# Designing a minibinder for a lysine-rich face of an NTR domain

A protein surface crowded with lysine and arginine is an awkward thing to grip. The side chains are long, flexible and comfortable in water, so a binder must repay the cost of stripping that water away and holding them still. Each ends in a positive charge, but also has a greasy stem that a partner can lean against.

Our target, an NTR domain-containing protein from jawed vertebrates (Gnathostomata), presents such a surface, with a few nonpolar residues among the charges.

Target sequence: EKCECKEQALINSKLFCTMNYAYVLKVKVLSAHDKGSHAEVEVKVQKVLSQNTKVKIQRGRATLYPESWTARGCTCPILNPAGVEYLVAGHSDRKQGRLLVNMKSFVKPWKASLGRKVLTLLKKDCN

Starting minibinder, 65 residues: HHYNEDELGITPEMFAQMSPEEQLAERLFEILDKIFTELDNEALMQYEEEIKEAMVKRFMKILNQ

Backbone model:
């Protein structure tokens, strides 16, 4: 029952800034649903570290839209199991404001040190 | 200018090479992060990073007395 995703390239501080992600969130995974052509991941947004979206992202229940889906029904990048907290940074579609996740998105298990580093980058180094 | 190769986040190897004081500070930040997440208080979250920094600095000062 292992999910296999292609390994993401390492995203360092400079690349993170260059990506100009539309959102940077701390989330807790609640569930994932296979919709056939795509997946929907229900999360609890615990913190909004950054956003540059038309619709304000609020703490609470939200949906992430992974672009990739494996034959075993896993998202790529991996956003499971339920209950796990992640730092997620990605873009949104311009029409509906859906929060997209793909292999260029930043997805890592949450740690306070990671959150602080990313906040520092966003305030000081990405400008 | 080429991309900076610095890693984001702290690996287990990087943590193990930290001084005991740095390791303690990181653990205090983890505890405070959990507290603020559980409190889920909008007003406090506006000052979360400032409070965390101040509290960790205070704890480390007291411990080094």
């Amino acid at each position: 029952e292992k999910c296999e995703c292609k390994e993401q390239a390492l995203i360092n501080s400079k690349l993170f800034c260059t990506m100009n992600y539309a959102y940077v969130l701390k989330v807790k995974v609640l569930s994932a649903h296979d919709k056939g052509s795509h997946a929907e991941v229900e999360v609890k947004v615990q913190k909004v570290l950054s956003q540059n979206t038309k619709v304000k992202i609020q703490r609470g229940r939200a949906t992430l839209y992974p672009e990739s889906w494996t034959a075993r029904g896993c998202t790529c990048p991996i956003l499971n199991p339920a209950g796990v907290e992640y730092l997620v940074a990605g873009h949104s579609d311009r029409k509906q404001g859906r929060l997209l996740v793909n292999m260029k998105s930043f997805v890592k298990p949450w740690k306070a040190s990671l959150g602080r580093k990313v906040l520092t980058l966003l305030k000081k180094d990405c400008n | 200018h080429h991309y900076n190769e610095d890693e984001l986040g702290i690996t287990p190897e990087m943590f193990a090479q930290m001084s005991p004081e740095e390791q303690l500070a990181e653990r205090l930040f983890e505890i405070l992060d959990k507290i603020f997440t559980e409190l889920d208080n909008e007003a406090l979250m506006q000052y979360e990073e400032e409070i965390k920094e101040a509290m960790v600095k205070r704890f480390m000062k007291i411990l080094n007395q």

The binder's N-terminal loop lies by target N12, S13 and F16. Its second helix runs past target R116, W110 and K26, while the next loop and third helix face target R59 and K47.

Every structure and outcome here comes from a computer prediction, with nothing measured at the bench. Mutations are always in the binder, and each variant is made from, and compared with, the best design so far, called the parent.

## 1. E42D/E48D

The modelled interface improves. Both third-helix acids lose a methylene yet keep their salt bridges, D42 to target R59 and D48 to target K47, and D48 now also nestles against that lysine. Binder D40 gains a bridge to target K44 and the backbone of binder M45 bonds to target K47, although binder D33 loses its bridge to the same lysine. Shorter acids may let the helix sit more snugly, but neither can be credited alone. This becomes the parent.

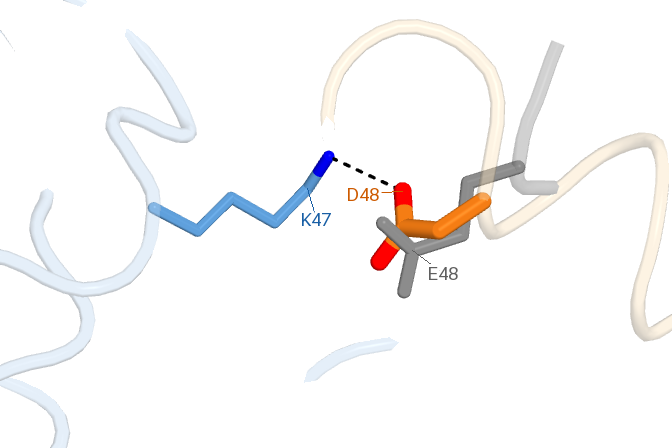
E48D beside target K47, with the old side chain in gray, the new one in orange and target residues in blue, as in all the close-ups. Each close-up shows one of several predicted models, with close polar atoms joined by dashes; a bond that most other predictions lack is treated as absent in the text.

## 2. D40R/M45K

The modelled interface deteriorates sharply, leaving no reliable pose. In the parent, loop residue D40 pairs with target K44 and R59, and third-helix M45 rests on target R59. Two new positive charges in this basic patch would plausibly be repelled.

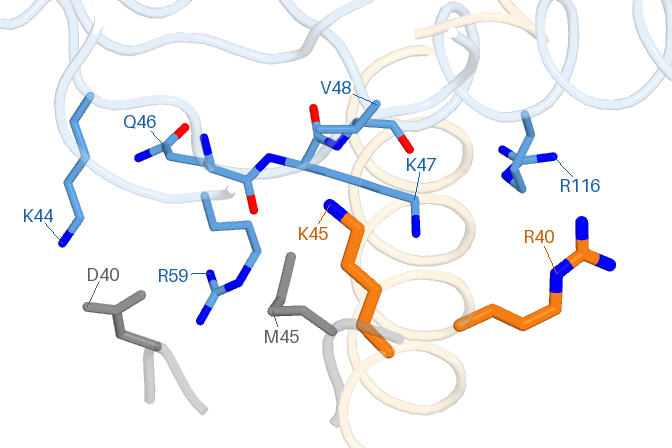
D40R/M45K laid onto the parent's pose, near target K44, K47 and R59.

## 3. L8Y/N41Y

Here the modelled interface deteriorates badly, and the binder cannot be placed with confidence. L8, in the N-terminal loop, normally tucks against target N12, S13, F16 and F106, whereas N41, in the loop before the third helix, only grazes target R59. Tyrosine may be too bulky for the leucine's niche, though either mutation could be responsible.

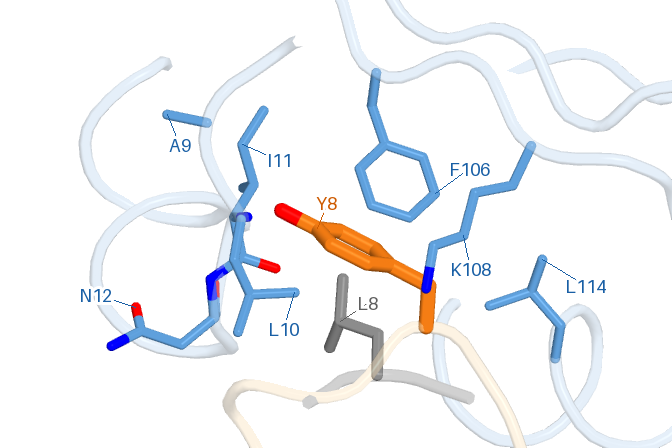
L8Y laid onto the parent's pose, among target residues including N12, F106 and K108.

## 4. I10N/N41Y

A large deterioration of the modelled interface follows, again without a dependable pose. The parent's I10 leans on target S113 from the N-terminal loop, and asparagine would make that nonpolar contact polar. Since N41Y also appears in variant 3, it could account for both results.

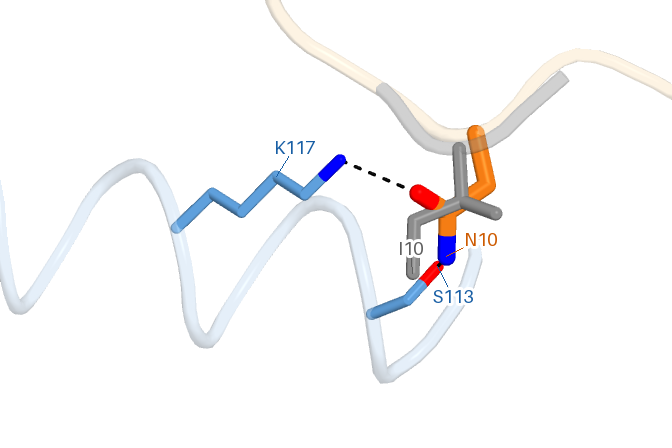
I10N near target S113 and K117.

## 5. D6K/E26D

The modelled interface is essentially unchanged. Loop residue D6 rested against target N12, which K6 merely brushes. On the second helix, D26 keeps the salt bridge that E26 made to target R116, suggesting that either acid can reach. The parent stays.

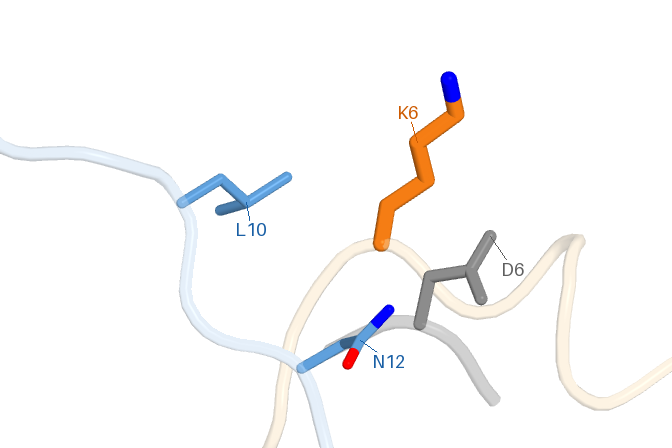
D6K next to target L10 and N12.

## 6. F29E/D33W

With this pair the modelled interface deteriorates severely, and no trustworthy pose emerges. Both sit on the second helix, where F29 lay against target R116 and D33 bridged to target K26, hydrogen-bonded to W110 and touched A112. A large indole cannot supply that charge and may not fit, making D33W a reasonable suspect, though it is not tested alone.

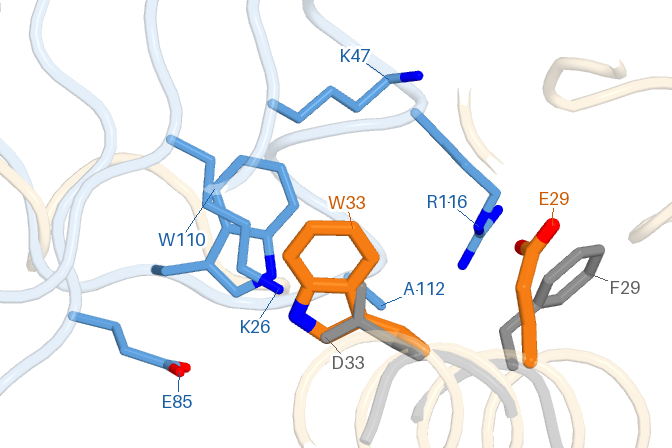
F29E/D33W laid onto the parent's pose, with target K26, W110, A112 and R116.

## 7. E30V/T37Y

The modelled interface deteriorates steeply, and the binder's placement becomes uncertain. On the second helix, E30 hydrogen-bonded to the backbone of target A112, while T37 bonded to target K26 and sat against Q46. Valine's side chain cannot make the first bond, and tyrosine carries its hydroxyl much farther out than threonine, so both may be mismatched.

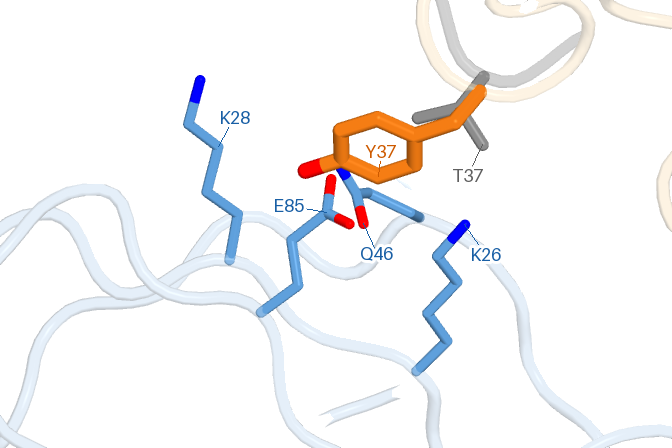
T37Y laid onto the parent's pose, near target K26, Q46 and E85.

## 8. Y3Q/D6Y

The modelled interface holds level. Binder position 3 has no lasting contact with either side chain, and Y6 only skims target N12, where D6 rested. Together with variant 5, this suggests that the side chain at position 6 contributes little. Neither mutation is kept.

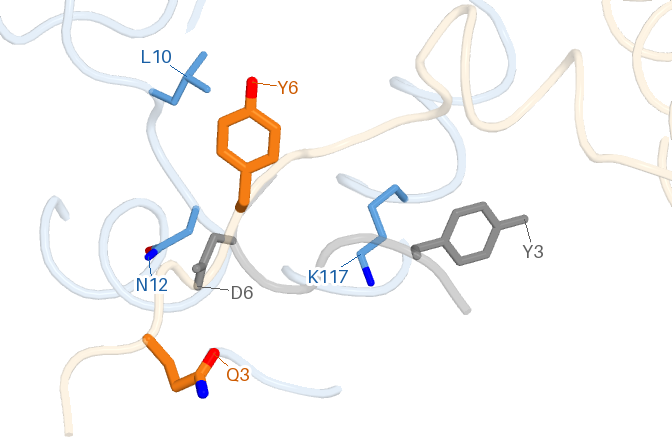
Y3Q/D6Y with target L10, N12 and K117.

## 9. G9E/F29Y

The modelled interface improves. G9, in the N-terminal loop, hardly reached target L114, but E9 lies along target K108 and forms a salt bridge with it, using both the lysine's stem and its charge. Y29 rests on target R116 as phenylalanine did. The backbone of binder E7 also bonds to target K117, and binder D33 settles against target W110. The new bridge is the most obvious explanation, although the tyrosine may help. This is the new parent.

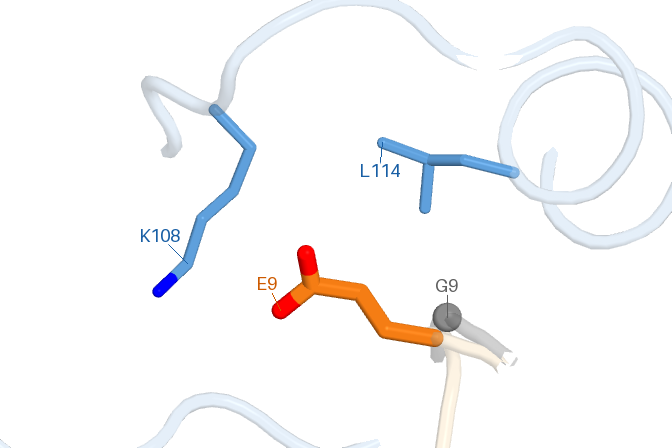
G9E with target K108 and L114.

## 10. N41I/M45Y

The modelled interface deteriorates markedly. N41 had just a glancing contact with target R59, but M45 lay against both target K47 and R59, with its backbone bonded to K47. Neither replacement keeps a steady contact, and binder D40 loses its bridge to target K44. The mutations may dislodge the junction between the loop and third helix.

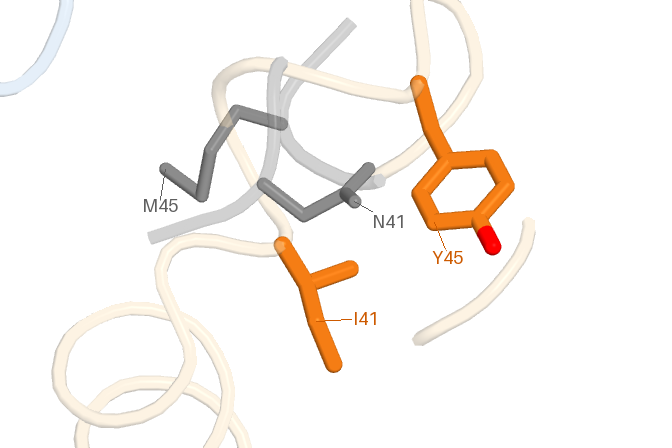
N41I/M45Y, with the old binder laid onto the new pose and no target residue close enough to draw.

## 11. N4I/D48Y

This time the modelled interface deteriorates. Near the N-terminus, I4 loses the faint contact N4 had with target K117. Y48 still touches target K47 and finds a hydrogen bond to target K26, but gives up the aspartate's salt bridge to K47. A neutral hydrogen bond seems a poor trade for that charge pair.

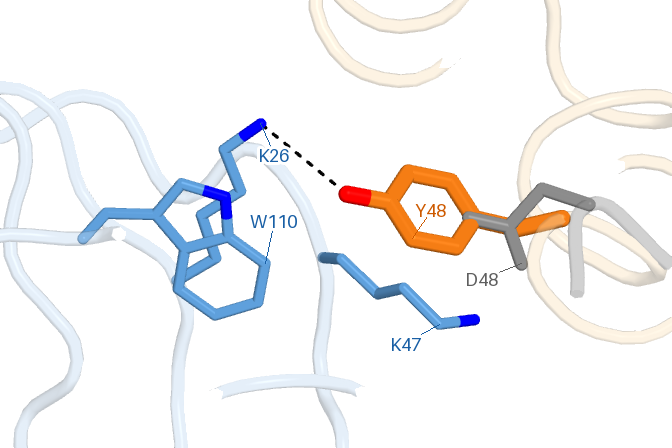
D48Y among target K26, K47 and W110.

## 12. M45Y/E49L

The modelled interface deteriorates with these third-helix mutations. Y45 stays against target K47 and R59, and bonds to the backbone of target V48 in place of the old main-chain bond to K47. L49 spreads over target R116, L119 and T120, where E49 touched only L119. Meanwhile binder E30 lets go of target A112, and binder D40 of target K44. Extra local packing apparently does not repay those polar losses.

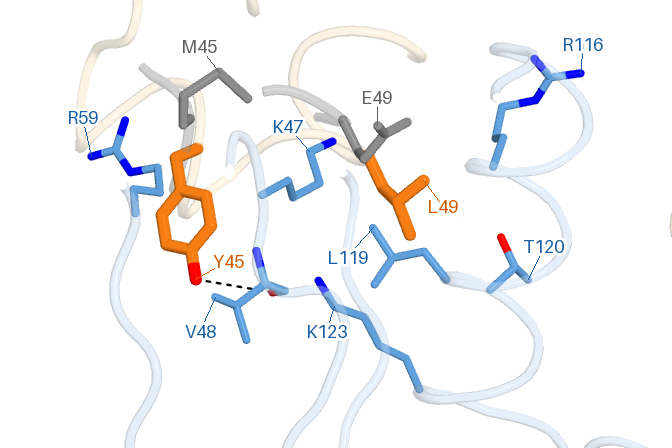
M45Y/E49L with target residues including K47, V48, R59, R116 and L119.

## 13. D48E/E49L

Restoring glutamate at 48 alongside leucine at 49 makes the modelled interface deteriorate. L49 again covers target R116, L119 and T120. E48 bridges to target K47 but no longer nestles against it, and the bonds from binder D40 to target K44 and from binder M45 to target K47 disappear. That reverses gains from variant 1, consistent with a preference for aspartate, though leucine may share the blame.

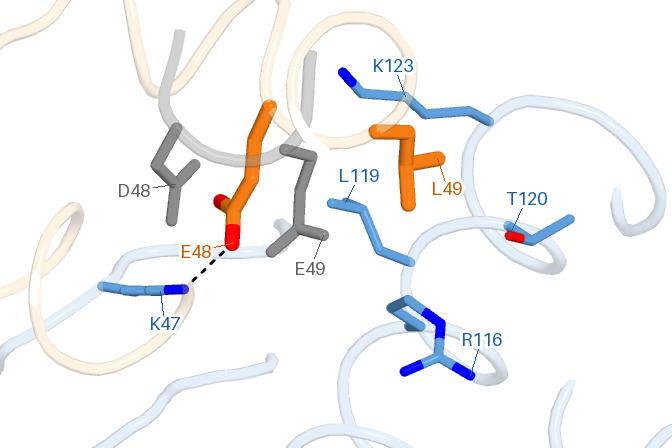
D48E/E49L beside target K47, R116, L119 and T120.

## 14. Y29A/T37D

The modelled interface deteriorates heavily, and the pose shifts. A29 loses the tyrosine's contact with target R116. D37, whose predecessor met target K26 and Q46, now bridges to K26 and K47 and reaches W110 and A112, much of the territory that binder D33 held. D33 moves toward target S113 and R116, and binder E26 loses its bridge to that arginine. The second helix seems to slide, so attractive new contacts come at the expense of existing ones.

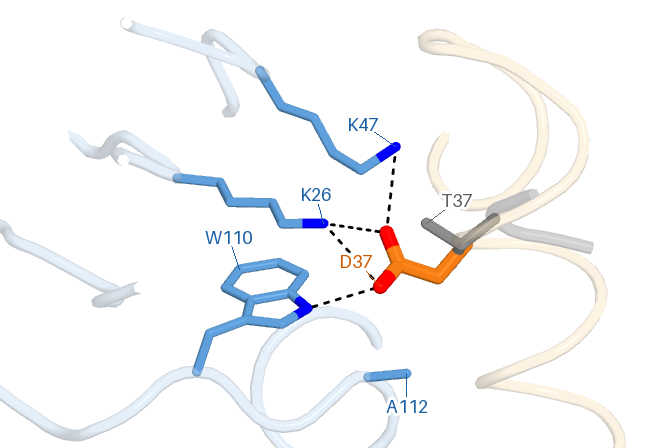
T37D with target K26, K47, W110 and A112, the old binder laid onto the new pose.

## 15. D42E/M45L

Although both mutations are conservative, the modelled interface deteriorates. E42 keeps the bridge to target R59. L45 also touches R59, but loses methionine's packing and backbone bond with target K47, and binder D48 loosens against that lysine too. Branched leucine may fit less well than flexible methionine, although the longer acid could contribute.

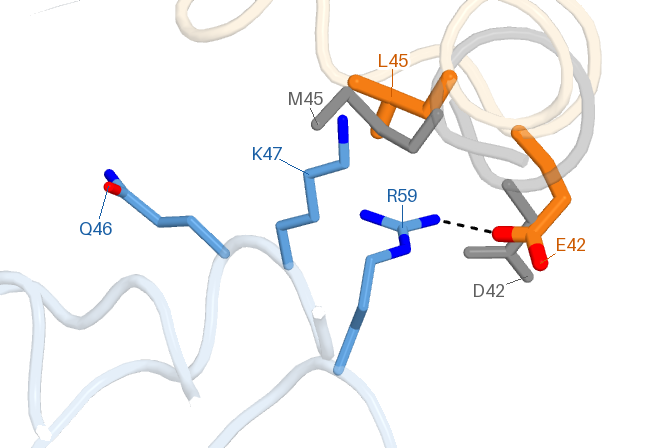
D42E/M45L near target Q46, K47 and R59.

## 16. M14D/Y29D

The modelled interface stays about the same. Position 14, in the first helix, has no steady target contact before or after. D29 replaces the ring's packing against target R116 with a salt bridge, so this arginine appears to accept either kind of partner. That also points toward D33W as the larger problem in variant 6. The parent is retained.

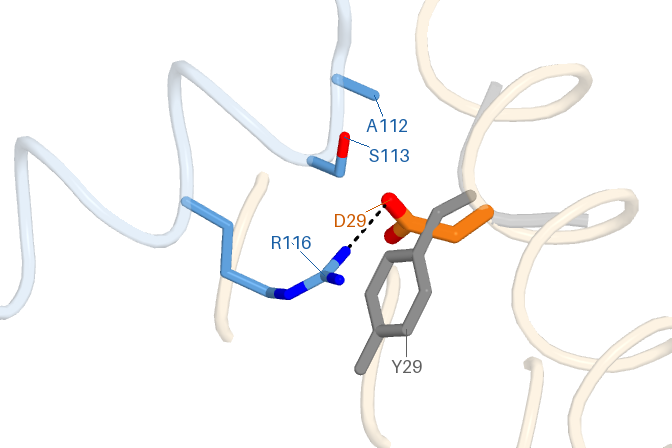
Y29D with target A112, S113 and R116.

## 17. T37Q/E49N

The modelled interface deteriorates. Q37 preserves the hydrogen bond to target K26 and the contact with Q46, and N49 still touches target L119. Binder D33 and M45 lose packing against target W110 and K47 respectively, but variant 16 tolerated those same losses, so the contacts do not explain this result.

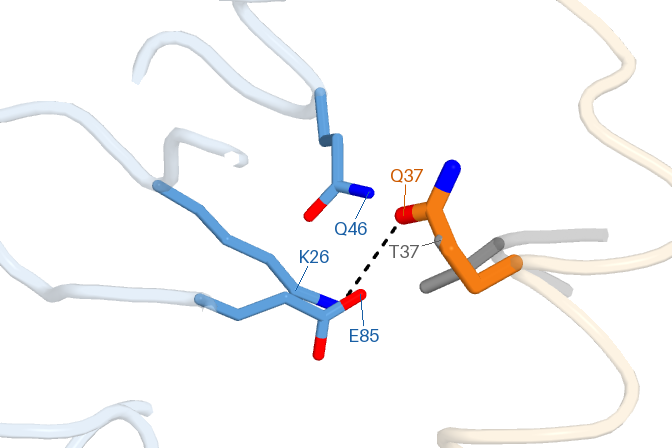
T37Q among target K26, Q46 and E85.

## 18. D6I/M45Q

These mutations cause the modelled interface to deteriorate. I6 keeps the parent's main-chain hydrogen bonding to target S13. Q45 retains the backbone bond to target K47 and the contact with R59, but no longer lies against K47. Given the earlier tolerance at position 6, the polar replacement for methionine is the likelier cause.

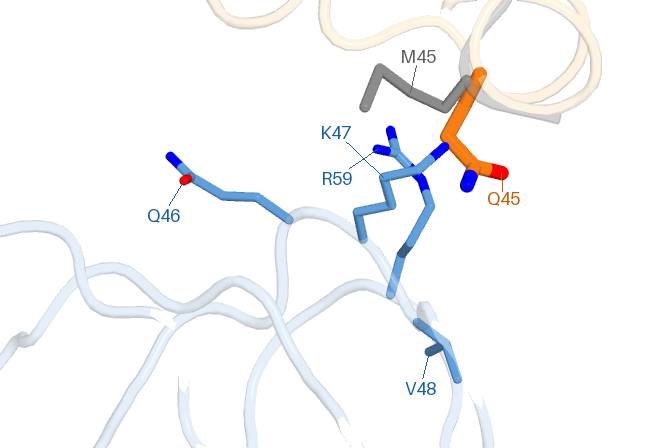
M45Q with target Q46, K47, V48 and R59.

## 19. M14V/E30K

The modelled interface deteriorates here as well. V14, like M14, has no lasting contact with the target. K30 scarcely reaches target A112 and loses the glutamate's hydrogen bond to its backbone, while binder E9 loses its bridge to target K108. The charge reversal probably matters most, since lysine cannot accept a hydrogen bond from a backbone amide.

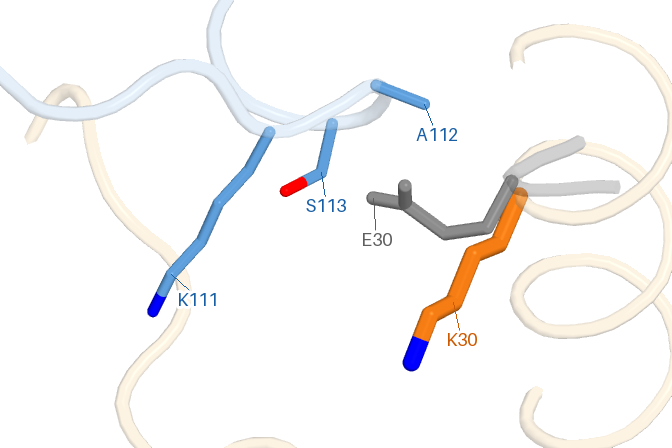
E30K beside target K111, A112 and S113.

## What this target wants from a binder

The best design is variant 9, which carries G9E/F29Y/E42D/E48D. Its modelled interface is confidently predicted and greatly improved over the start.

Final sequence: HHYNEDELEITPEMFAQMSPEEQLAERLYEILDKIFTELDNDALMQYDEEIKEAMVKRFMKILNQ

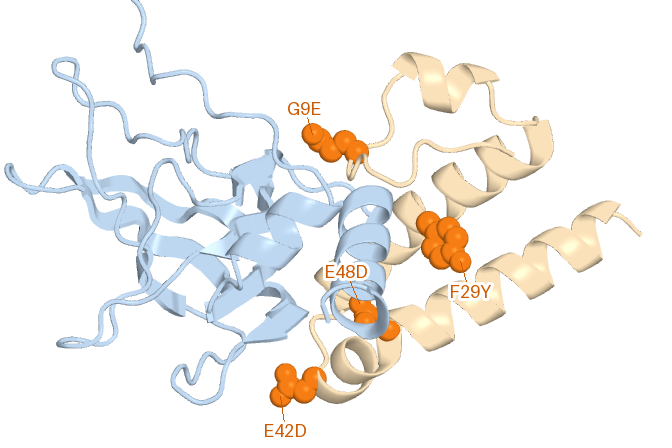
The final complex, with the target in pale blue, the binder in pale orange and side chains that differ from the start as orange spheres.

Because every variant changes two residues, preferences at single positions remain inferences. The predictions favor acids matched to the target's basic residues: binder E9 to K108, E26 or D26 to R116, D33 to K26, D40 to K44 and R59, D42 to R59, and D48 to K47. At binder positions 42 and 48, they lean toward the shorter aspartate.

Around those charges, they favor keeping binder L8 against target F16 and F106, I10 against target S113, and flexible M45 across target K47 and R59. Binder E30 and T37 supply hydrogen bonds to target A112 and K26. Position 29 can meet target R116 with an aromatic ring or an aspartate, and positions 3, 6 and 14 look comparatively permissive.

The predictions disfavor variants with positive charges at binder positions 30, 40 or 45, or bulky aromatics at 8, 33, 37, 41, 45 or 48. Those replacing N41 or E49 also fare worse, despite the modest contacts these binder residues make. Above all, the predictions favor new contacts that leave the existing network in place, since extra packing or salt bridges bring no gain in the variants where established bonds give way.